The target was the type IV secretion protein Rhs from Moraxella canis.

Target sequence: MVTPSYAFSCTEYKTFVSNKTGKEAAKDAPSWVKQAGHKPCKNPNKSGNQFAKRILDAKYGAGNWKTGPGTEHNQIKKYGDRAFK

Starting nanobody, numbered sequentially along the chain: QVQLQESGGGLVQAGDSLRLSCAASGRTDSVKTMGWFRQAPGKEREFVAGIHLEFGFTHYADFVKGRFTISRDNVKNTVYLQMNSLKPEDTAVYYCAARRLSGPYWRESEVDYWGQGTQVTVSS

Predicted complex (target, then binder):
Amino acid sequence: MVTPSYAFSCTEYKTFVSNKTGKEAAKDAPSWVKQAGHKPCKNPNKSGNQFAKRILDAKYGAGNWKTGPGTEHNQIKKYGDRAFK
Amino acid sequence: QVQLQESGGGLVQAGDSLRLSCAASGRTDSVKTMGWFRQAPGKEREFVAGIHLEFGFTHYADFVKGRFTISRDNVKNTVYLQMNSLKPEDTAVYYCAARRLSGPYWRESEVDYWGQGTQVTVSS
């Protein structure tokens, strides 16, 4: 019997893509995300938006970060959607 | 229903180290952060350290001053508190705590689940 994990149950993480779009999104992503090696989950599949919300909630707390152009949310969302598969 | 079981407490001398463990069981899928509070005799329970289980962000009370380190093992559903350079002032019951909230600032009122506590006694 598998004991439930207290962390979310990701069995496989997405891998970095080195095409032009992925490289540009990675260039714009916050350093603290990249340096820690955080990546969106592949199984179960998580969108860049789901990834961004979870990591920003973890760093700042719910309600303590903003959405929209020029925000870390938008940068991390694009990173998760475009720099990984 | 989440159950938290602490271990690793005991009697040590000033300058010694101890490692506390807290194993989580039950319906743990909603638990986002785990950490430690402590309560010395005649004092209010105070935050010690916390860790985000998915991303590993940590936060420490100021009195820790780099002496304690929190870590996690998600395979075992366990968090650890490595306590180095212990002082008599660290004598307290240490409680494991779990929250369904993210974020770095811990309030006692935000804790959803508590352990029963483990005694740490530091003699001079």

Every structure and binding outcome here is a prediction from a modelled interface, not a measurement.

The first variant combined Y105->G/W106->Y/R107->T in the nanobody's CDR3 and was predicted to bind worse than the starting design, which remained the parent sequence. None of these positions made a lasting contact with the target before or after, so contacts did not explain the loss. Replacing an aromatic residue with flexible glycine may have loosened the loop.

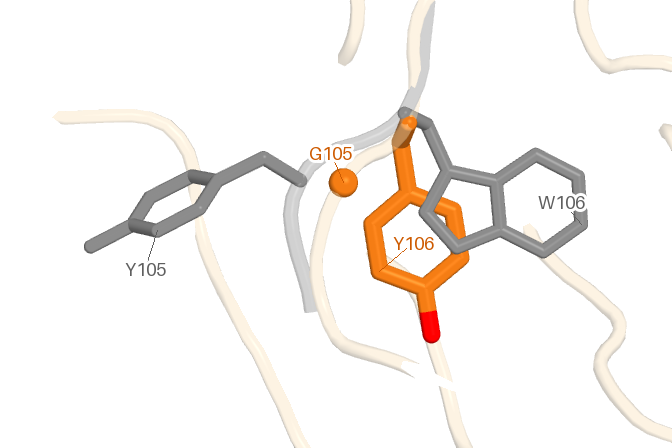
Binder substitutions Y105->G/W106->Y, with old side chains in gray and new ones in orange; target residues, blue in the close-ups, are too distant to appear here. Only one of the repeated predictions is pictured each time, with dashes for its possible hydrogen bonds; the description keeps to bonds found in a majority of the models.

With L53->Y/S102->R, predicted binding was greatly reduced. In the parent sequence, L53 of CDR2 grazed target A7 and S102 of CDR3 rested against target D57, but the variant could not be placed reliably on the target. Although arginine might seem a natural partner for aspartate, a salt bridge needs suitable geometry as well as opposite charges, and either enlarged side chain may have lacked room.

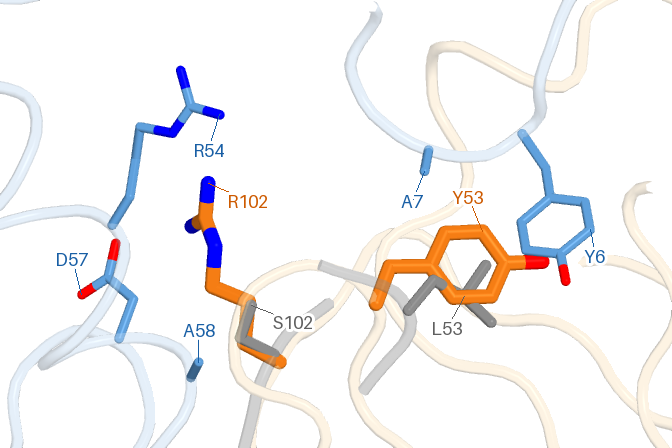
L53->Y/S102->R overlaid on the parent's pose, near target Y6, A7, R54, D57 and A58.

G26->D/S102->N/P104->L ranked better and became the parent sequence. In CDR3, N102 lay against target A58 as well as D57, while position 104 exchanged packing on target Y60 for a main-chain hydrogen bond with target K59. Proline has no amide hydrogen and restricts the backbone, so its removal plausibly helped the two chains pair. In CDR1, position 26 lost a glancing contact with target P4.

The pose also shifted. Binder F55 gained a backbone hydrogen bond to target H38, and binder F57 left target K59 while gaining A36 and H38. No single substitution could be given the credit.

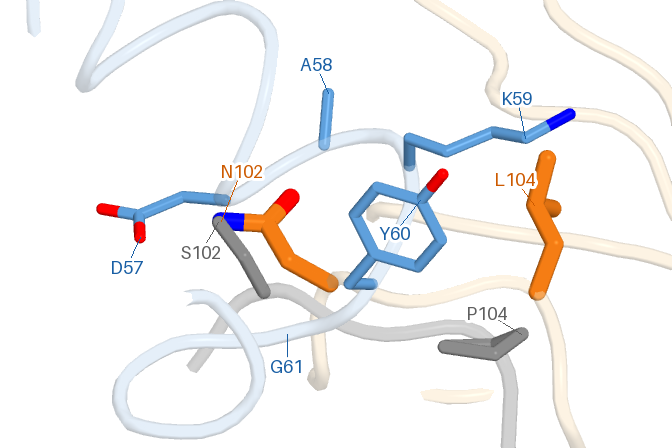
S102->N/P104->L beside the target segment from D57 to G61.

The variant L53->F/L104->W came out far behind the new parent sequence. Binder position 53 had no stable contact with either side chain, and W104 kept the main-chain bond to target K59. However, the pose moved: binder G103 lost its main-chain bond to target D57, binder Y105 came off target Y60, and binder F57 traded target A36 for K59. The bulky indole may have pushed its CDR3 neighbours out of alignment.

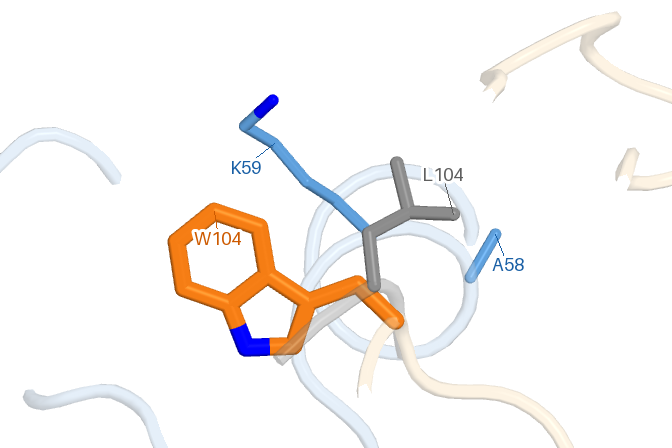
L104->W with target A58 and K59.

R27->Y/S30->W/F55->Y was predicted to bind much worse. In CDR1, position 27 stayed free of the target, while W30 packed against target V2 where serine had brushed P4. In CDR2, Y55 retained the contacts with target H38 and A58, added packing on I55, and hydrogen-bonded to R54 instead of packing against it. These apparent gains did not account for the result, although the loss of the main-chain bond between binder G103 and target D57 may have contributed.

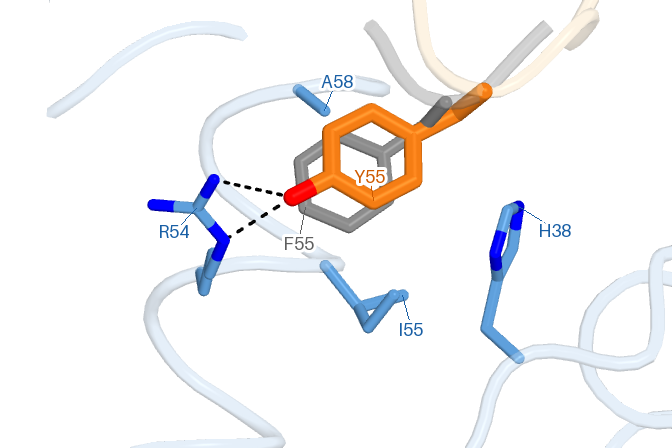
F55->Y among target H38, R54, I55 and A58.

Predicted binding fell sharply with T28->V/N102->M/Y105->E, and no dependable pose emerged. Binder T28 had no persistent contact in the parent sequence, whereas N102 lay on target D57 and A58, and Y105 on target Y60. The CDR3 substitutions were therefore the likelier causes. Methionine replaced a compact polar amide with a longer nonpolar chain, and glutamate put a charge where an aromatic ring had met another ring.

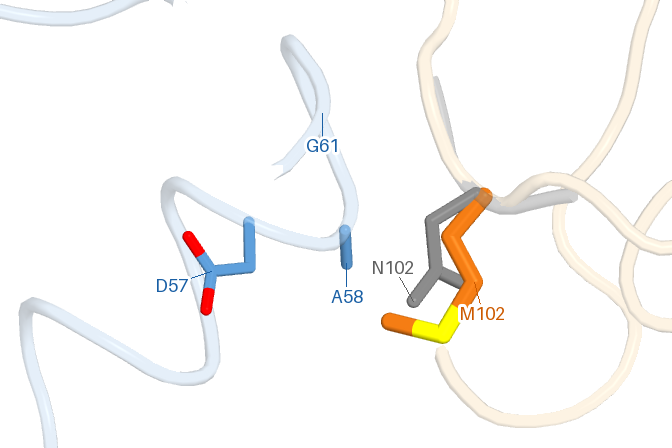
N102->M with target D57, A58 and G61.

The CDR2 pair H52->F/E54->W ranked far worse. Binder H52 had packed against target A58, and binder E54 had formed a salt bridge with target R54; the variant's position on the target was uncertain. Tryptophan could not supply the negative charge, and phenylalanine lacked histidine's polar ring nitrogens. Extra aromatic surface was apparently a poor exchange beside this partly charged target helix.

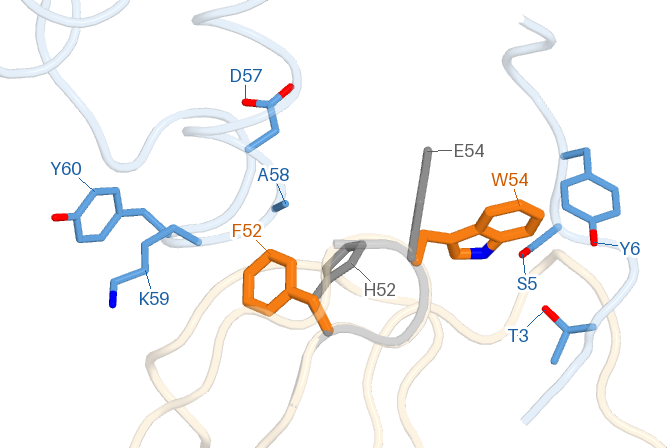
H52->F/E54->W superimposed on the parent's pose, with target T3, S5, Y6 and D57 through Y60.

V31->T/R100->N/N102->S was expected to hurt considerably. Binder positions 31 and 100 made no sustained target contact in either form. Back at position 102, serine touched target A58 but not D57, consistent with asparagine's longer reach being useful in this pose. That small difference hardly explained so large a loss, and the other substitutions may have altered how the loops were supported.

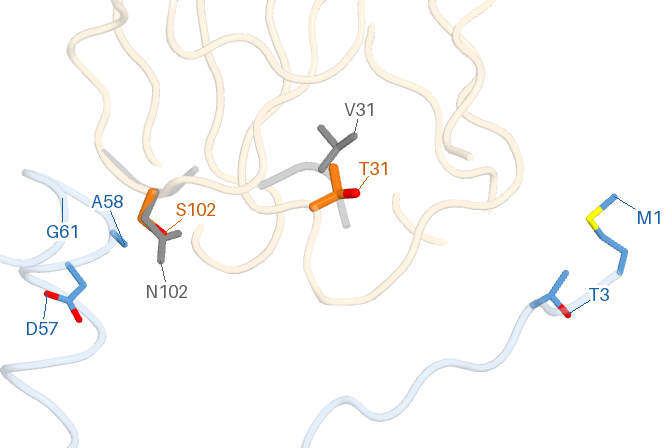
V31->T/N102->S with target M1, T3, D57, A58 and G61.

With S30->V/F55->L, predicted binding was improved, and both substitutions were carried into the parent sequence. Binder L55 preserved the backbone hydrogen bond to target H38 and the packing against H38 and R54, while giving up A58. Nearby, binder T58 gained a backbone hydrogen bond to target K59. In CDR1, V30 lacked serine's faint contact with target P4. A smaller hydrophobic residue at 55 may have let CDR2 settle more comfortably against the helix, though an indirect contribution from V30 could not be excluded.

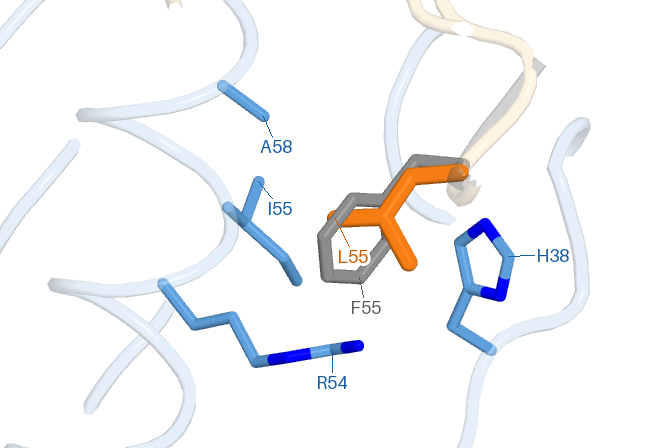
F55->L beside target H38, R54, I55 and A58.

D29->L/L55->V/F57->G came out well behind this parent sequence and yielded no trustworthy pose. Binder D29 had only skimmed target T3, but binder F57 had nestled among target W32, A36, H38, I55 and A58. Glycine removed the entire ring from this largely hydrophobic patch, probably a major cost. Valine also shortened the side chain that had reached target H38 and R54.

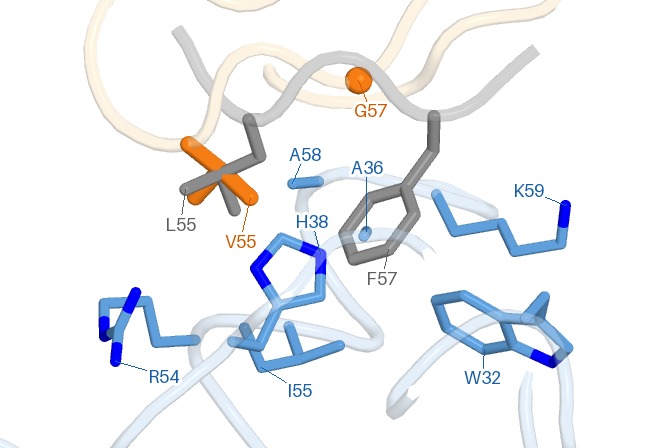
L55->V/F57->G with target W32, A36, H38, R54, I55 and A58.

The adjacent substitutions L53->E/E54->R were predicted to make binding much worse. Binder L53 had no regular partner on the target, while binder E54 had paired with target R54. No reliable complex was obtained for the variant, but reversing the charge would be expected to turn that attraction into repulsion. A new charge at position 53 might also have disturbed CDR2.

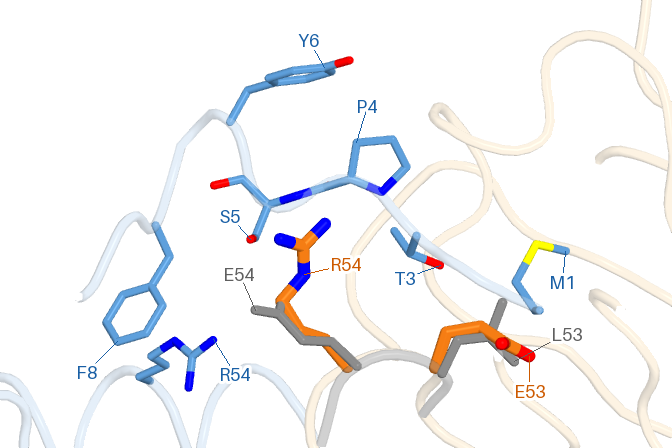
L53->E/E54->R laid onto the parent's pose, near target S5, Y6, F8 and R54.

V31->M/E54->F ranked worse. Binder position 31 remained without a lasting contact, while F54 gave up the salt bridge to target R54 and leaned on target Y6. The pose shifted, bringing binder L55 against target A58. Phenylalanine thus found an aromatic partner in the target's N-terminal loop, but the new packing seemingly did not repay the loss of the charge pair.

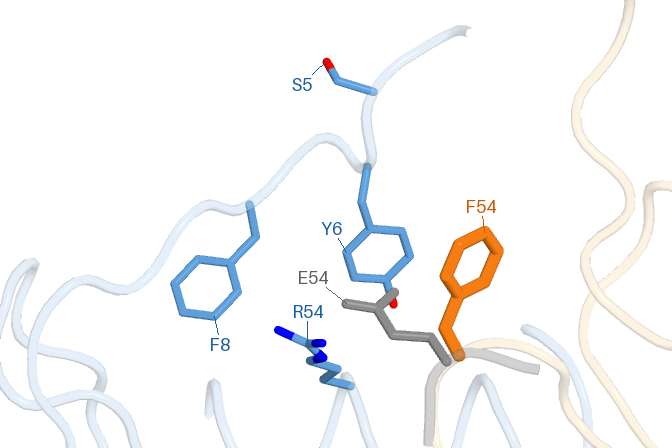
E54->F with target S5, Y6, F8 and R54.

L55->F/N102->S restored two starting residues, and predicted binding was reduced. Binder F55 regained target A58 while keeping H38 and R54. In CDR3, S102 lost target D57, and L104 no longer packed against target K59. The result agreed with the earlier gains that had included L55 and N102, although reverting them together left their separate contributions unresolved.

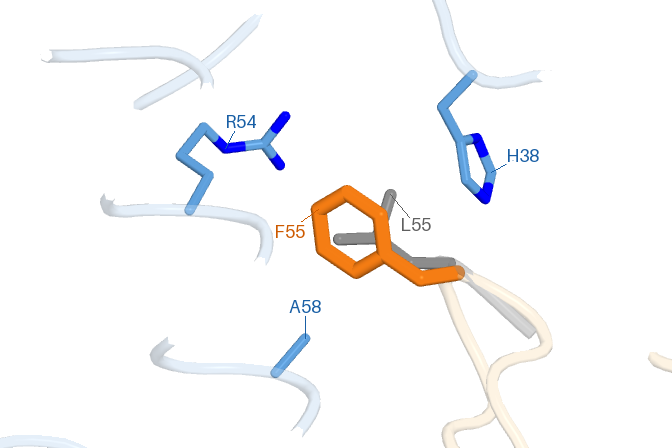
L55->F next to target H38, R54 and A58.

D29->E/L53->I/F57->W was predicted to bind far worse, and the variant had no well-defined pose. Each substitution stayed within its chemical class, but only binder F57 had been closely engaged with the target. The patch around target W32, A36 and I55 may have fitted a phenyl ring too closely to accept an indole. Together with the glycine variant, this suggested a narrow size preference, though neither substitution was tested alone.

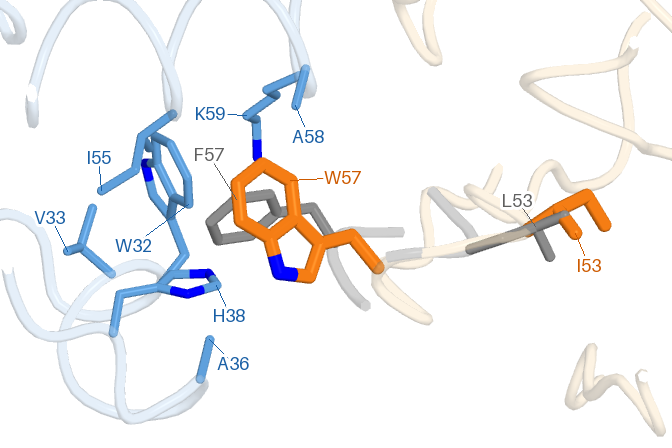
L53->I/F57->W with target W32, V33, A36, H38, I55 and A58.

For D29->L/E54->G/L104->E, predicted binding was greatly reduced. The variant could not be positioned with confidence, leaving the parent's contacts as the only guide. Binder D29 had been peripheral, but glycine at 54 removed the carboxylate that paired with target R54. Binder L104 had both packed against target K59 and bonded to its backbone. Glutamate could in principle attract that lysine, but it offered less nonpolar surface for the lysine's hydrocarbon stem.

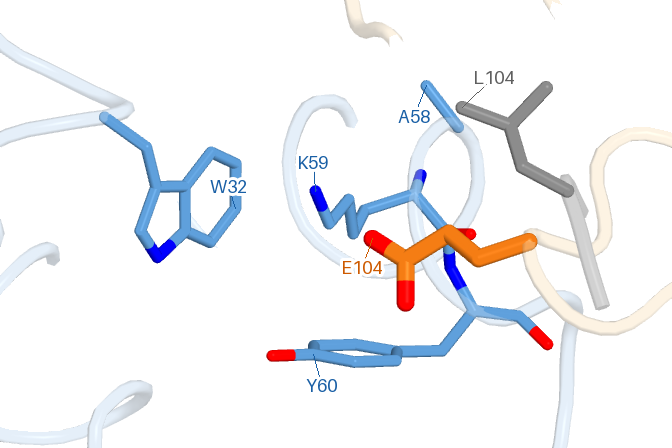
L104->E overlaid on the parent's pose, with target W32, A58, K59 and Y60.

H52->M/L55->I fell far behind in the prediction, with no convincing placement on the target. Methionine replaced the flat binder ring that had rested on target A58 with a flexible chain. Isoleucine matched leucine in size but branched closer to the backbone, which may have hindered both the packing against target H38 and R54 and the backbone hydrogen bond to H38.

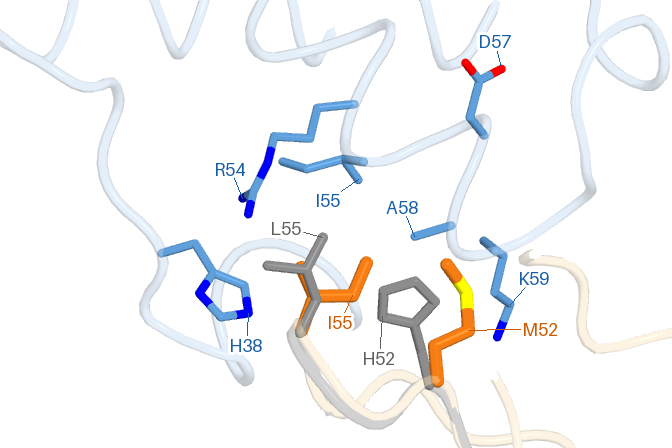
H52->M/L55->I superimposed on the parent's pose, near target H38, R54, I55 and A58.

In CDR3, R99->M/L101->Y/D112->A was expected to hurt badly. None of the original residues had held a steady contact with the target, yet the variant's pose became uncertain, so direct contacts offered no explanation. Charged residues near the base of CDR3 can brace the loop, and removing them might have changed how it presented binder residues 102 to 105.

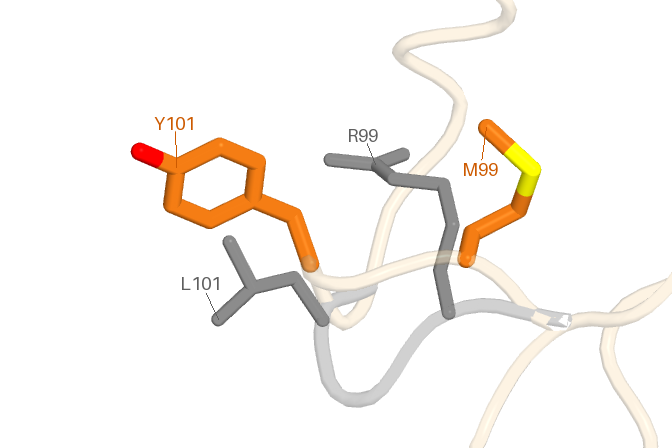
R99->M/L101->Y laid onto the parent's pose, with no target residue near enough to draw.

T58->H/Y105->N ranked much worse. Binder H58 kept the backbone hydrogen bond to target K59, as a main-chain interaction often can when the side chain changes. Binder N105, however, lost the packing that tyrosine had made with target Y60. This pointed to the aromatic contact as the more probable loss, without ruling out a cost from histidine.

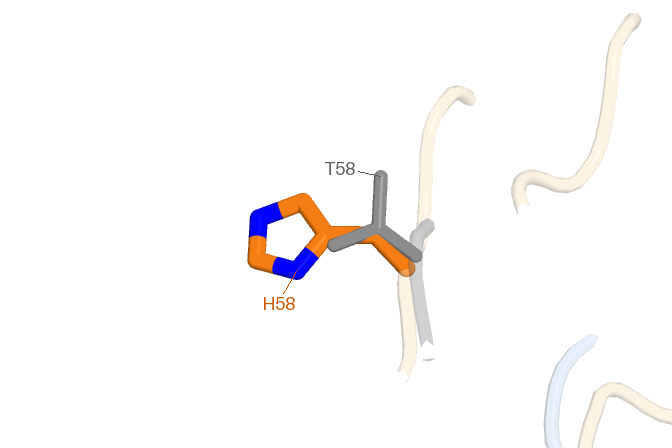
T58->H, with no target residue within drawing distance.

The variant D29->T/L55->I/G103->P was predicted to bind far worse and gave no credible pose. Binder G103 had formed main-chain hydrogen bonds with target D57 and A58, an arrangement that proline's constrained ring and missing amide hydrogen would probably disrupt. Isoleucine again introduced branching near the backbone where binder L55 had met target H38 and R54, while binder D29 had made only a marginal contact with target T3.

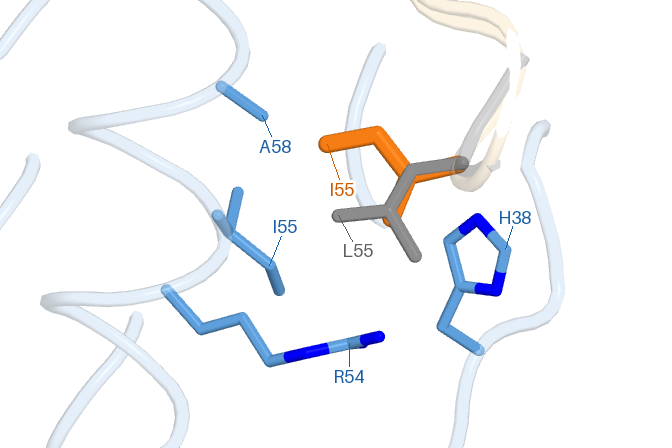
L55->I overlaid on the parent's pose, with target H38, R54, I55 and A58.

The best design overall carried G26->D/S30->V/F55->L/S102->N/P104->L. It was predicted to bind far better than the starting nanobody, and its interface was modelled with confidence.

Final sequence: QVQLQESGGGLVQAGDSLRLSCAASDRTDVVKTMGWFRQAPGKEREFVAGIHLELGFTHYADFVKGRFTISRDNVKNTVYLQMNSLKPEDTAVYYCAARRLNGLYWRESEVDYWGQGTQVTVSS

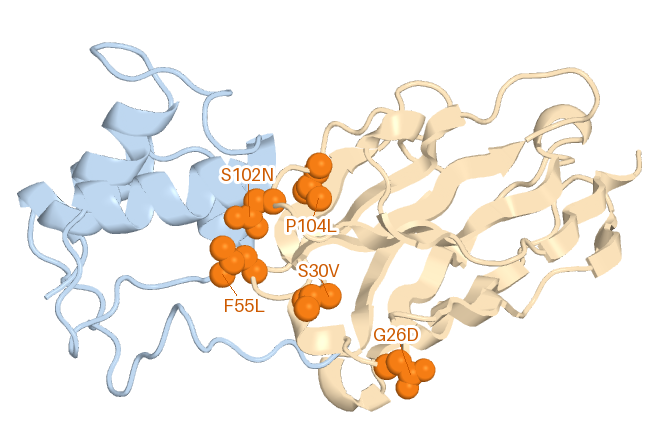
The whole final complex, with the target in pale blue, the binder in pale orange and the side chains that differ from the start as orange spheres.

The predictions favored a binder that engaged the target's helical stretch from R54 to Y60 with both CDR2 and CDR3. Because substitutions always came in groups, the preferences at individual positions remained inferences. In CDR2, they were histidine at 52 against target A58, an acidic residue at 54 facing target R54, and leucine at 55 against target H38 and R54. A phenyl ring at 57 suited the patch formed by target W32, A36, H38, I55 and A58, and binder T58 added a backbone hydrogen bond to target K59.

In CDR3, the predictions favored a loop able to pair its main chain with target D57 through K59: a compact asparagine at 102, glycine at 103 and leucine at 104, followed by tyrosine at 105 against target Y60. The binder's framework residues N74 and V75 also rested on target V2, while CDR1 contributed little direct contact.

Variants ranked worse when they included loss or reversal of the charge at binder position 54, valine or isoleucine at 55, a much smaller or larger residue at 57, a long side chain at 102, proline at 103, tryptophan or glutamate at 104, or loss of the ring at 105. Changes to CDR3 residues away from the target also accompanied losses. Overall, the predictions favored moderate side chains that preserved the backbone hydrogen bonds and the salt bridge over added aromatic bulk.